Designing a nanobody against a DUF2383 domain-containing protein

The target, a DUF2383 domain-containing protein or one domain of it, has the sequence: MSQDEKVAKELVETLRDGERGFTSAAEKLRDSDHPEWATLLQRLAQQRKDFSREIIDLGHEYGDDVDESGSVAASLHRGWMSLKDALTGDDADKVLEAALTGEDHAVSEYEKALEADLSAGFHEVVSRQHAAVVAARGEVKALQAAG

The starting nanobody is: EVQLVESGGGLVQAGDSLRLSCTASGRTSDIVNVAWFRQAPGKEREFVSVINLYFGYTDYADSVRGRFSISADSAKNTVYLQMNSLKPEDTAVYYCAVKREGRRGRLYEPESYDHWGQGTQVTVSS

Here is the predicted structure of the unmutated complex.
């Protein structure tokens, strides 16, 4: 048996956390002196939304509860717990630091997913998404170094 | 589609408190921000307060900071605005507004918000 369904659910949860984290970070930074930072983070939020949709579309072949919906206040924060405190302050560097922590978690989750026994088609999707997440972490690190 | 219903407005005296409610129904799963704006007669709509529903971040206009407090109750799909130490200059129609994921713009700008309630009147007499 492939582990596709279990891994898909775990990655969708991780991607949803990232989508929410990047959305909130971008909104905070848009009101700061760093509109270019906000633009990048909003693009990454969209990327995570697209990635989760891609996995969900594959997950209909495995049946079931990989789709995510939430209420007005329901949210998960795995890897993003420091963002709440960063959003309270006026320090844009703290917001980037929180985003990097979230990205480190996402990279780790993708590495674990690639160690699982996945179908060939799903493995290819996960591998491509992994490379993009690693690249996105590099983009955020570059902002931090320049700022 | 979302429907927003404000309540809790009324006529009070300077120094009094009021608590406004904004209850959402319909499609709420991708709402990121809920804000309060107000509009006095002859004036433009101005930002009052905002809450980020994902992480609980809040912000306030300088004119209300320290007197007003915004909070959310996810179980009831409701956002509250607690208004303390009310002044005659707080007299206005108060609107709640919601911003969904992906919509661009600054949080204090009315153009950044997707949907608006019909408003509730707050009148503060001296």
């Amino acid at each position: 048996m492939s582990q596709d369904e279990k891994v898909a659910k775990e990655l969708v949860e991780t991607l949803r956390d990232g989508e929410r984290g990047f959305t909130s970070a971008a909104e905070k930074l848009r009101d700061s002196d760093h509109p270019e930072w906000a633009t990048l983070l909003q693009r990454l939020a969209q990327q995570r939304k697209d990635f989760s949709r891609e996995i969900i579309d594959l997950g209909h072949e495995y049946g079931d509860d990989v789709d995510e919906s939430g209420s007005v206040a329901a949210s998960l924060h795995r890897g993003w717990m420091s963002l709440k405190d960063a959003l309270t302050g006026d320090d844009a560097d703290k917001v980037l630091e929180a985003a990097l922590t979230g990205e480190d978690h996402a990279v780790s989750e993708y590495e674990k997913a690639l160690e699982a026994d996945l179908s060939a088609g799903f493995h290819e999707v996960v591998s491509r998404q992994h490379a993009a997440v690693v690249a996105a972490r590099g983009e955020v690190k570059a902002l931090q170094a320049a700022g | 589609e979302v429907q927003l219903v404000e309540s809790g407005g009324g006529l009070v005296q300077a120094g009094d408190s009021l608590r406004l409610s904004c209850t959402a129904s319909g499609r709420t799963s991708d709402i990121v921000n809920v804000a309060w704006f107000r509009q006095a007669p002859g004036k433009e709509r101005e930002f009052v307060s905002v809450i980020n529903l994902y992480f609980g971040y809040t912000d306030y206009a300088d004119s209300v900071r320290g007197r007003f407090s915004i909070s959310a109750d996810s179980a009831k799909n409701t956002v509250y605005l607690q208004m303390n130490s009310l002044k005659p200059e707080d007299t206005a129609v108060y609107y709640c507004a919601v911003k969904r994921e992906g919509r661009r713009g600054r949080l204090y700008e009315p153009e950044s918000y997707d949907h608006w309630g019909q408003g509730t009147q707050v009148t503060v007499s001296s």

Residues are numbered sequentially along each chain, not by an antibody scheme. Every structure here is modelled, and each reported effect comes from a computed assessment of the interface, not from a measurement.

The starting design sits against a largely helical face of the target. In CDR1, V32 touches target T23 and N33 hydrogen-bonds to target E27. In CDR2, N52 hydrogen-bonds to target S24, Y54 rests on target R20, and F55 fills a patch formed by target R20, G21, S24, H77, W80, L83, K84 and L87. Binder Y57 hydrogen-bonds to target K28 and lies against L87 and T88. In CDR3, K99 and E101 form salt bridges with target E27 and R16, although each also lies near a like charge, target R30 and E19 respectively. Each trial mutates the best design so far, called the parent, and is compared with it.

Trial 1 makes G105T in CDR3, and predicted affinity rises sharply. The glycine only grazes target R30, whereas threonine packs against target A26, E27, R30 and Q42 and hydrogen-bonds to R30. Its compact side chain, carrying both a methyl and a hydroxyl, appears to suit this partly polar site well enough to outweigh the loss of contact between binder V32 and target T23. This design becomes the parent.

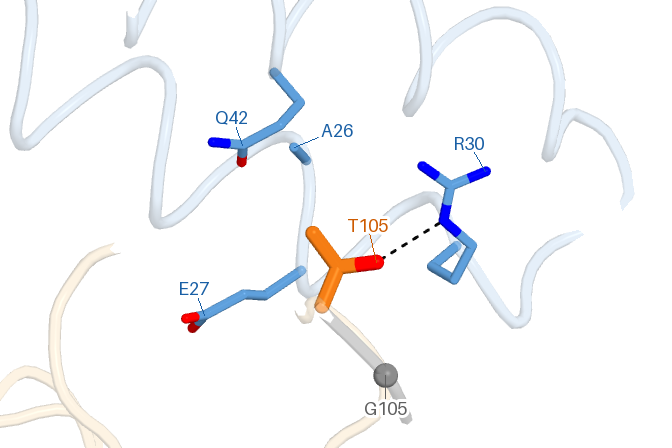
G105T beside target A26, E27, R30 and Q42, with the old side chain in gray, the new one in orange and target residues in blue. Dashes in these pictures mark polar contacts in a single prediction; the text goes by what most predictions agree on, which may be fewer bonds.

Trial 2 combines R103I, R106F and Y108W in CDR3 and is predicted to be very damaging. In the parent, R103 brushes target Q42, R106 forms a salt bridge with target D31, and Y108 rests on D31. The variant cannot be placed reliably on the target. Trading charged residues for hydrophobic ones at a polar edge may be costly, but no single mutation can be blamed.

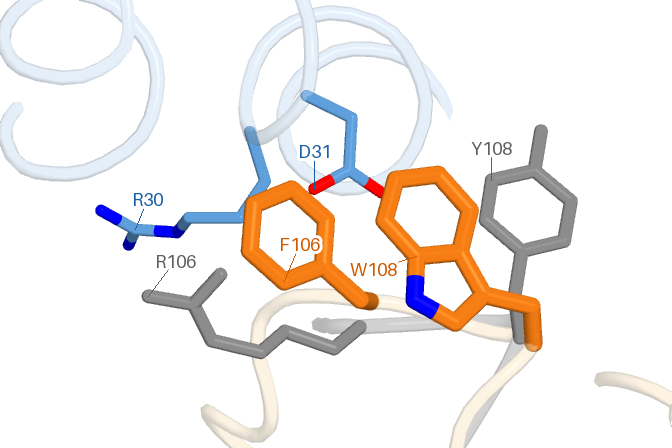
Y108W and R106F with target R30 and D31.

Trial 3, with L53F and Y54V in CDR2 and T105S in CDR3, underperforms badly in silico. The nanobody adopts a different pose. Position 53 moves from the fringe of target V72 and A73 to K84, and position 54 leaves target R20 for H77, W80 and M81. S105 makes a backbone hydrogen bond with target A74 in place of the threonine's contacts. These new contacts reflect the rearrangement and say little about the individual side chains.

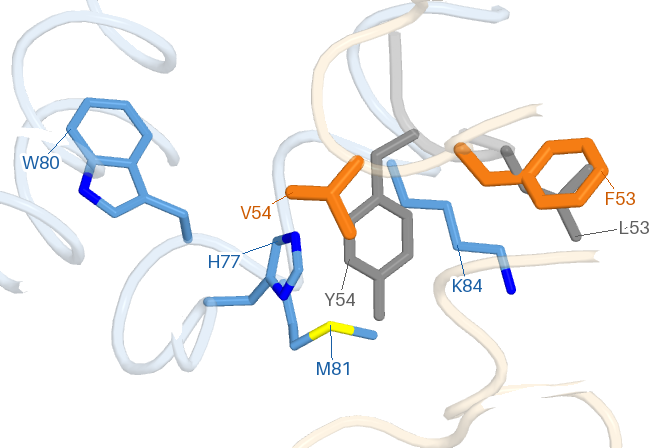
Y54V and L53F with target H77, W80, M81 and K84.

Trial 4 tests Y57L in CDR2, which is computed to be strongly unfavorable. The tyrosine lies against target L87 and T88, and with leucine no dependable pose emerges. Hydrophobic character alone seems insufficient here, perhaps because leucine lacks the reach and flat face of the ring.

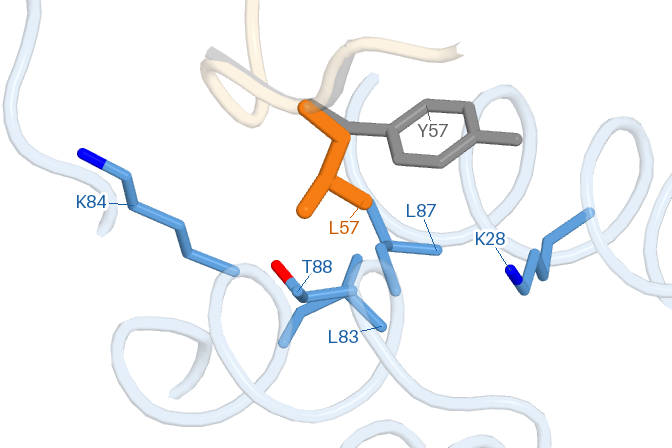
Y57L with target K28, L83, K84, L87 and T88.

In trial 5, Y57W leaves the nanobody far less likely to bind, by the model. Tryptophan keeps an aromatic face for the site at target L87 and T88, yet its placement is also unresolved. Since both a smaller and a larger residue fare poorly, the site probably depends on tyrosine's particular shape or its hydroxyl. The parent keeps Y57.

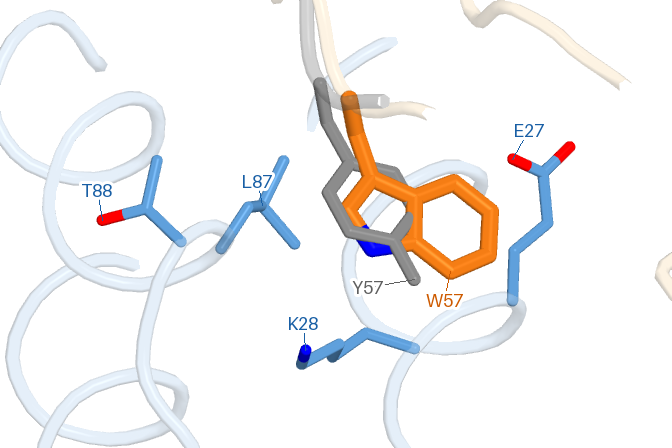
Y57W with target E27, K28, L87 and T88.

Trial 6 introduces L107F in CDR3, and predicted affinity falls steeply. The leucine packs against target E27, and the variant has no well-defined pose. A rigid ring may be too bulky beside a glutamate that also receives binder N33, K99 and T105.

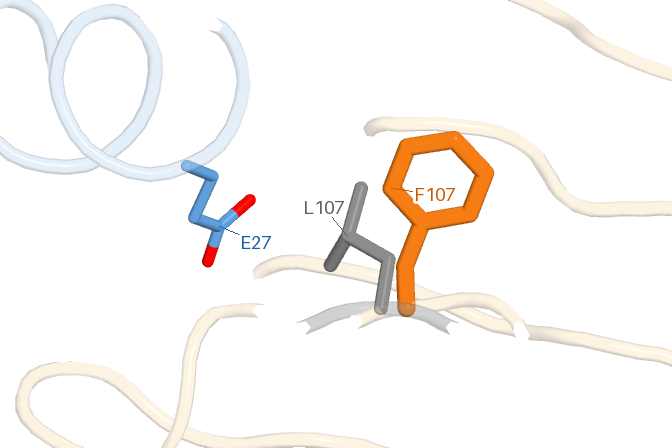
L107F with target E27.

Trial 7 brings together Y54F in CDR2 with E101L and Y108R in CDR3, and the set is predicted to be advantageous. F54 stays on target R20, though the backbone hydrogen bond that the parent's Y54 makes with target H77 is gone. E101 sits against target E19, a like charge, whereas L101 packs on E19, R20 and T23. Leucine plausibly removes the repulsion while covering the hydrocarbon portions of these polar side chains. R108 only skims target D31, where the tyrosine packed. Elsewhere, binder F55 loses contact with target R20, and binder R106 comes near the like charge of target R30. This trial cannot divide the credit, and all three mutations pass into the new parent.

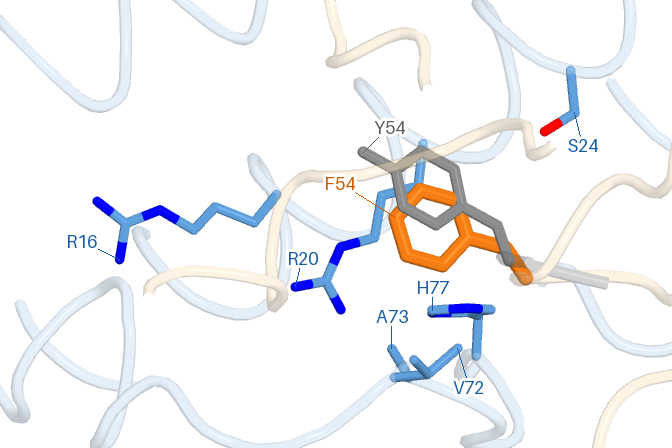
Y54F with target R16, R20, S24, V72, A73 and H77.

Trial 8, F54L, underperforms the parent in silico. Leucine keeps the contact with target R20, adds V72 and H77, and restores the backbone hydrogen bond to H77. Binder N52 also gains a hydrogen bond to target E27. In CDR3, however, G102 loses its backbone hydrogen bond to target Q42, and T105 no longer packs on target R30. Local gains in CDR2 thus seem to be paid for by a poorer seating of CDR3.

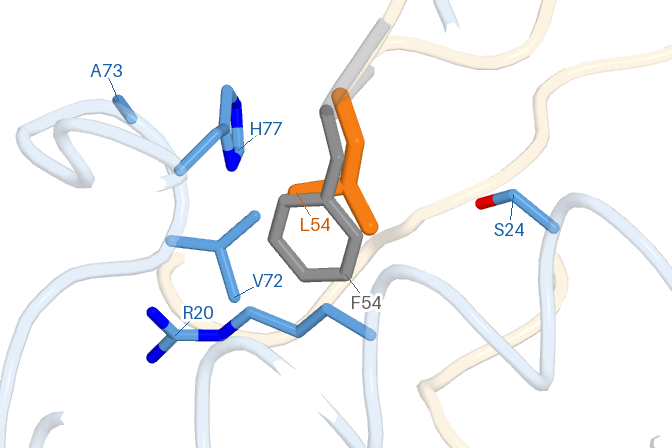
F54L with target R20, S24, V72, A73 and H77.

Trial 9 pairs G26Q in CDR1 with L101N and T105G in CDR3, a combination computed to be highly unfavorable. Binder G26 has no lasting target contact, but the other mutations replace the leucine on target E19, R20 and T23 and strip away the threonine side chain at target R30. No reliable pose remains. The result agrees with trial 1, although it does not isolate position 105.

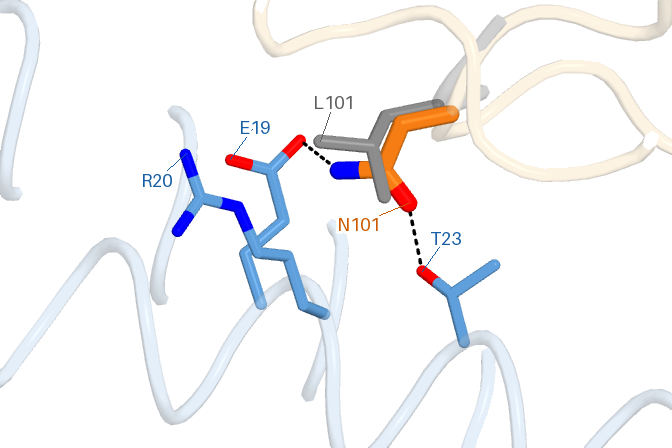
L101N with target E19, R20 and T23.

With T28L in CDR1, trial 10 lowers predicted affinity. Neither residue touches the target consistently. Binder D30 gains a salt bridge with target R16 and binder N52 a hydrogen bond to target E27, so the contacts do not explain the decline.

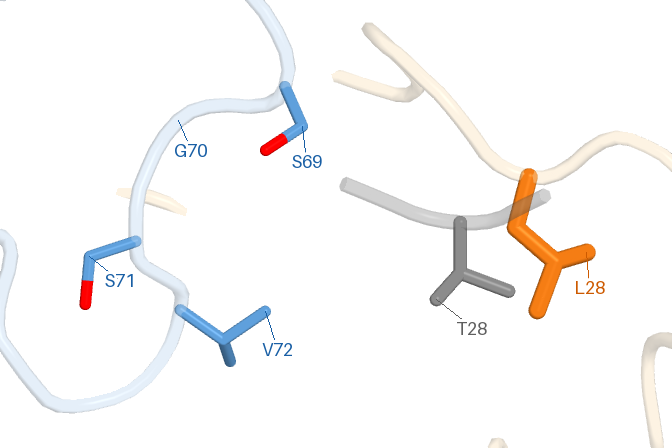
T28L with target S69, G70, S71 and V72.

Trial 11 makes F54Y, Y57F and L107A, and the variant is much less likely to bind, by the model. In the parent these positions rest on target R20, on K28 and L87, and on E27, respectively. The variant's placement is uncertain. Earlier parents accommodate Y54, so suspicion falls more on the missing hydroxyl at 57 or the shortened side chain at 107, but neither is tested alone.

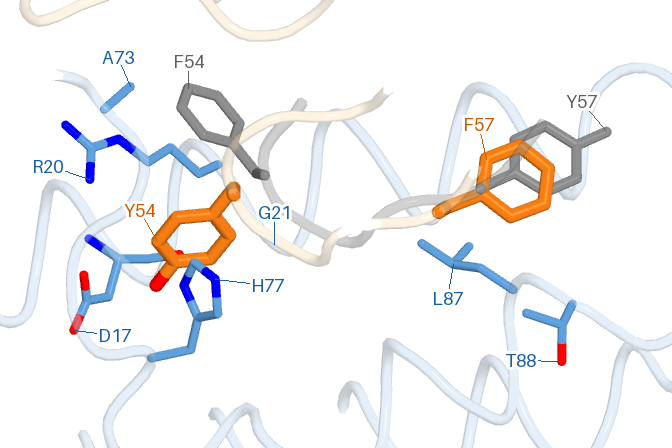
F54Y and Y57F with target D17, R20, G21, A73, H77, L87 and T88.

Trial 12 is the reversion L101E, which is predicted to be severely damaging. A negative charge replaces the leucine on target E19, R20 and T23, and the model no longer settles on a pose. This isolates one mutation from trial 7 and supports the inference that leucine helps by packing without repelling E19. Earlier parents do hold a pose with E101, so the size of the penalty probably depends on the surrounding sequence.

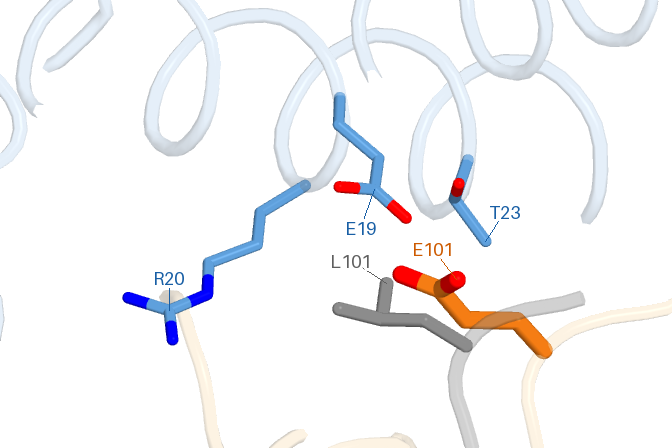
L101E with target E19, R20 and T23.

In trial 13, T28S, F54E and L107R together cause a large fall in predicted affinity. Binder T28 makes no steady contact, while F54 and L107 pack on target R20 and E27. The new charges might seem to complement those target residues, yet no credible pose results. Lost nonpolar packing could be responsible, though the effects cannot be separated.

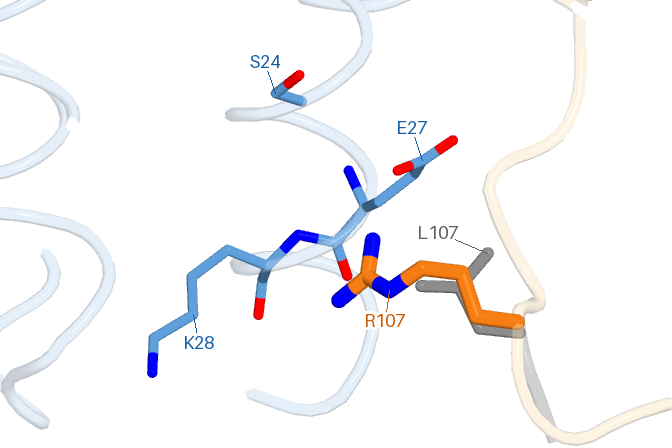
L107R with target S24, E27 and K28.

Trial 14 tries L53F alone, and it falls far behind the parent in silico. The leucine has no persistent target contact, whereas phenylalanine reaches target V72. That added contact does not account for the result; the larger ring may disturb the CDR2 loop that presents F54 and F55.

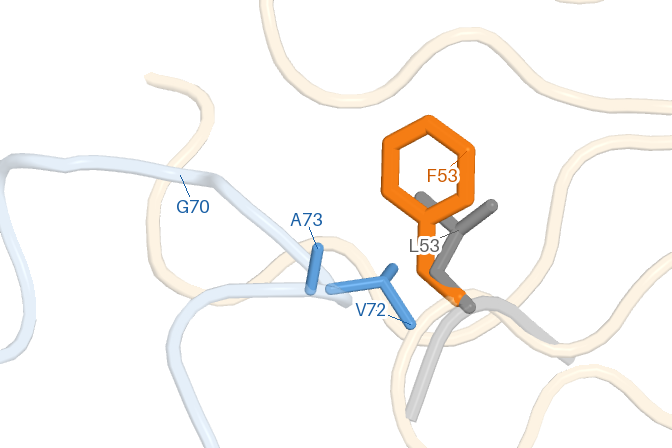
L53F with target G70, V72 and A73.

Trial 15 places G102D in CDR3 and is computed to be markedly unfavorable. The glycine's backbone hydrogen-bonds to target Q42, while aspartate loses this bond and only brushes target T23. New contacts from binder N52 to target E27 and from binder R103 to target Q42 do not compensate. Glycine probably permits a backbone conformation or close approach that aspartate hinders.

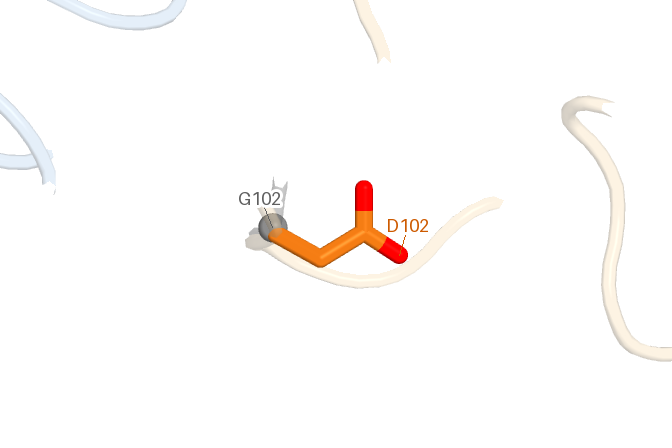
G102D, with no target residue near enough to be drawn.

Trial 16 combines G26N, L53F and L101Y, and predicted affinity drops greatly. Binder positions 26 and 53 lack steady target contacts in the parent, while L101 covers target E19, R20 and T23. The variant yields no trustworthy pose. Because L53F is already very unfavorable alone, little can be concluded about tyrosine at 101.

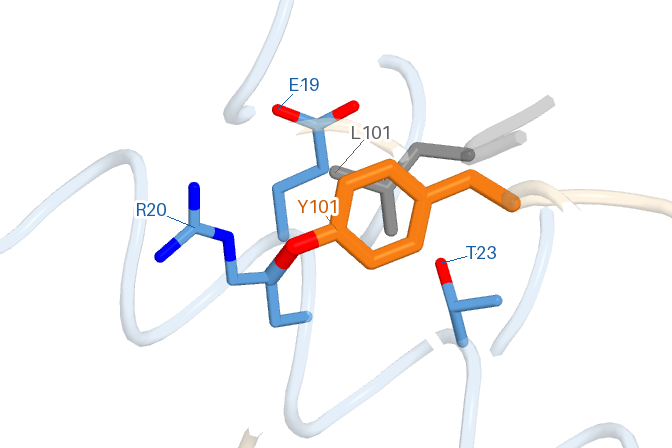
L101Y with target E19, R20 and T23.

The best design overall is that of trial 7, carrying Y54F, E101L, G105T and Y108R. It far outperforms the start in silico, and its interface is modelled with confidence.

Its sequence is: EVQLVESGGGLVQAGDSLRLSCTASGRTSDIVNVAWFRQAPGKEREFVSVINLFFGYTDYADSVRGRFSISADSAKNTVYLQMNSLKPEDTAVYYCAVKRLGRRTRLREPESYDHWGQGTQVTVSS

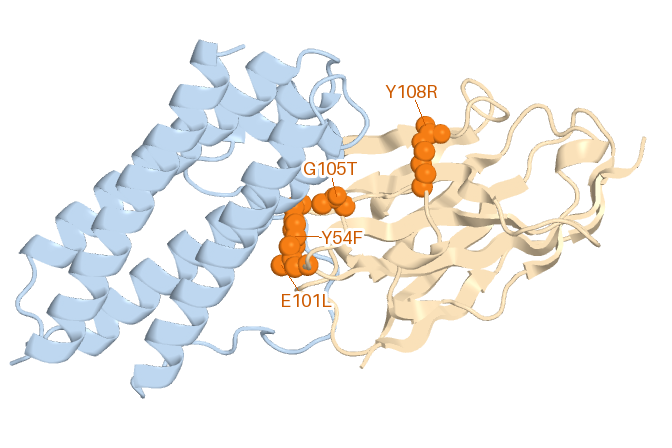
The final complex, with the target in pale blue, the binder in pale orange and the side chains that differ from the start as orange spheres.

Against this target, the predictions favor aromatic packing from CDR2 and compact side chains from CDR3. Binder F54 rests on target R20, F55 occupies the patch around target W80, L83 and L87, and Y57 spans target K28 and L87. In CDR3, they favor leucine at 101 over target E19, R20 and T23, glycine at 102 for the backbone bond to target Q42, threonine at 105 beside target R30, and leucine at 107 against target E27. Binder N33 and K99 supply polar partners for E27, and N52 for target S24, although these residues and F55 are never varied. The predictions disfavor an acidic residue at 101 or 102, phenylalanine at 53 or 107, leucine at 28 or 54, and leucine or tryptophan at 57. Extra contacts in one loop are not expected to help if they unseat another.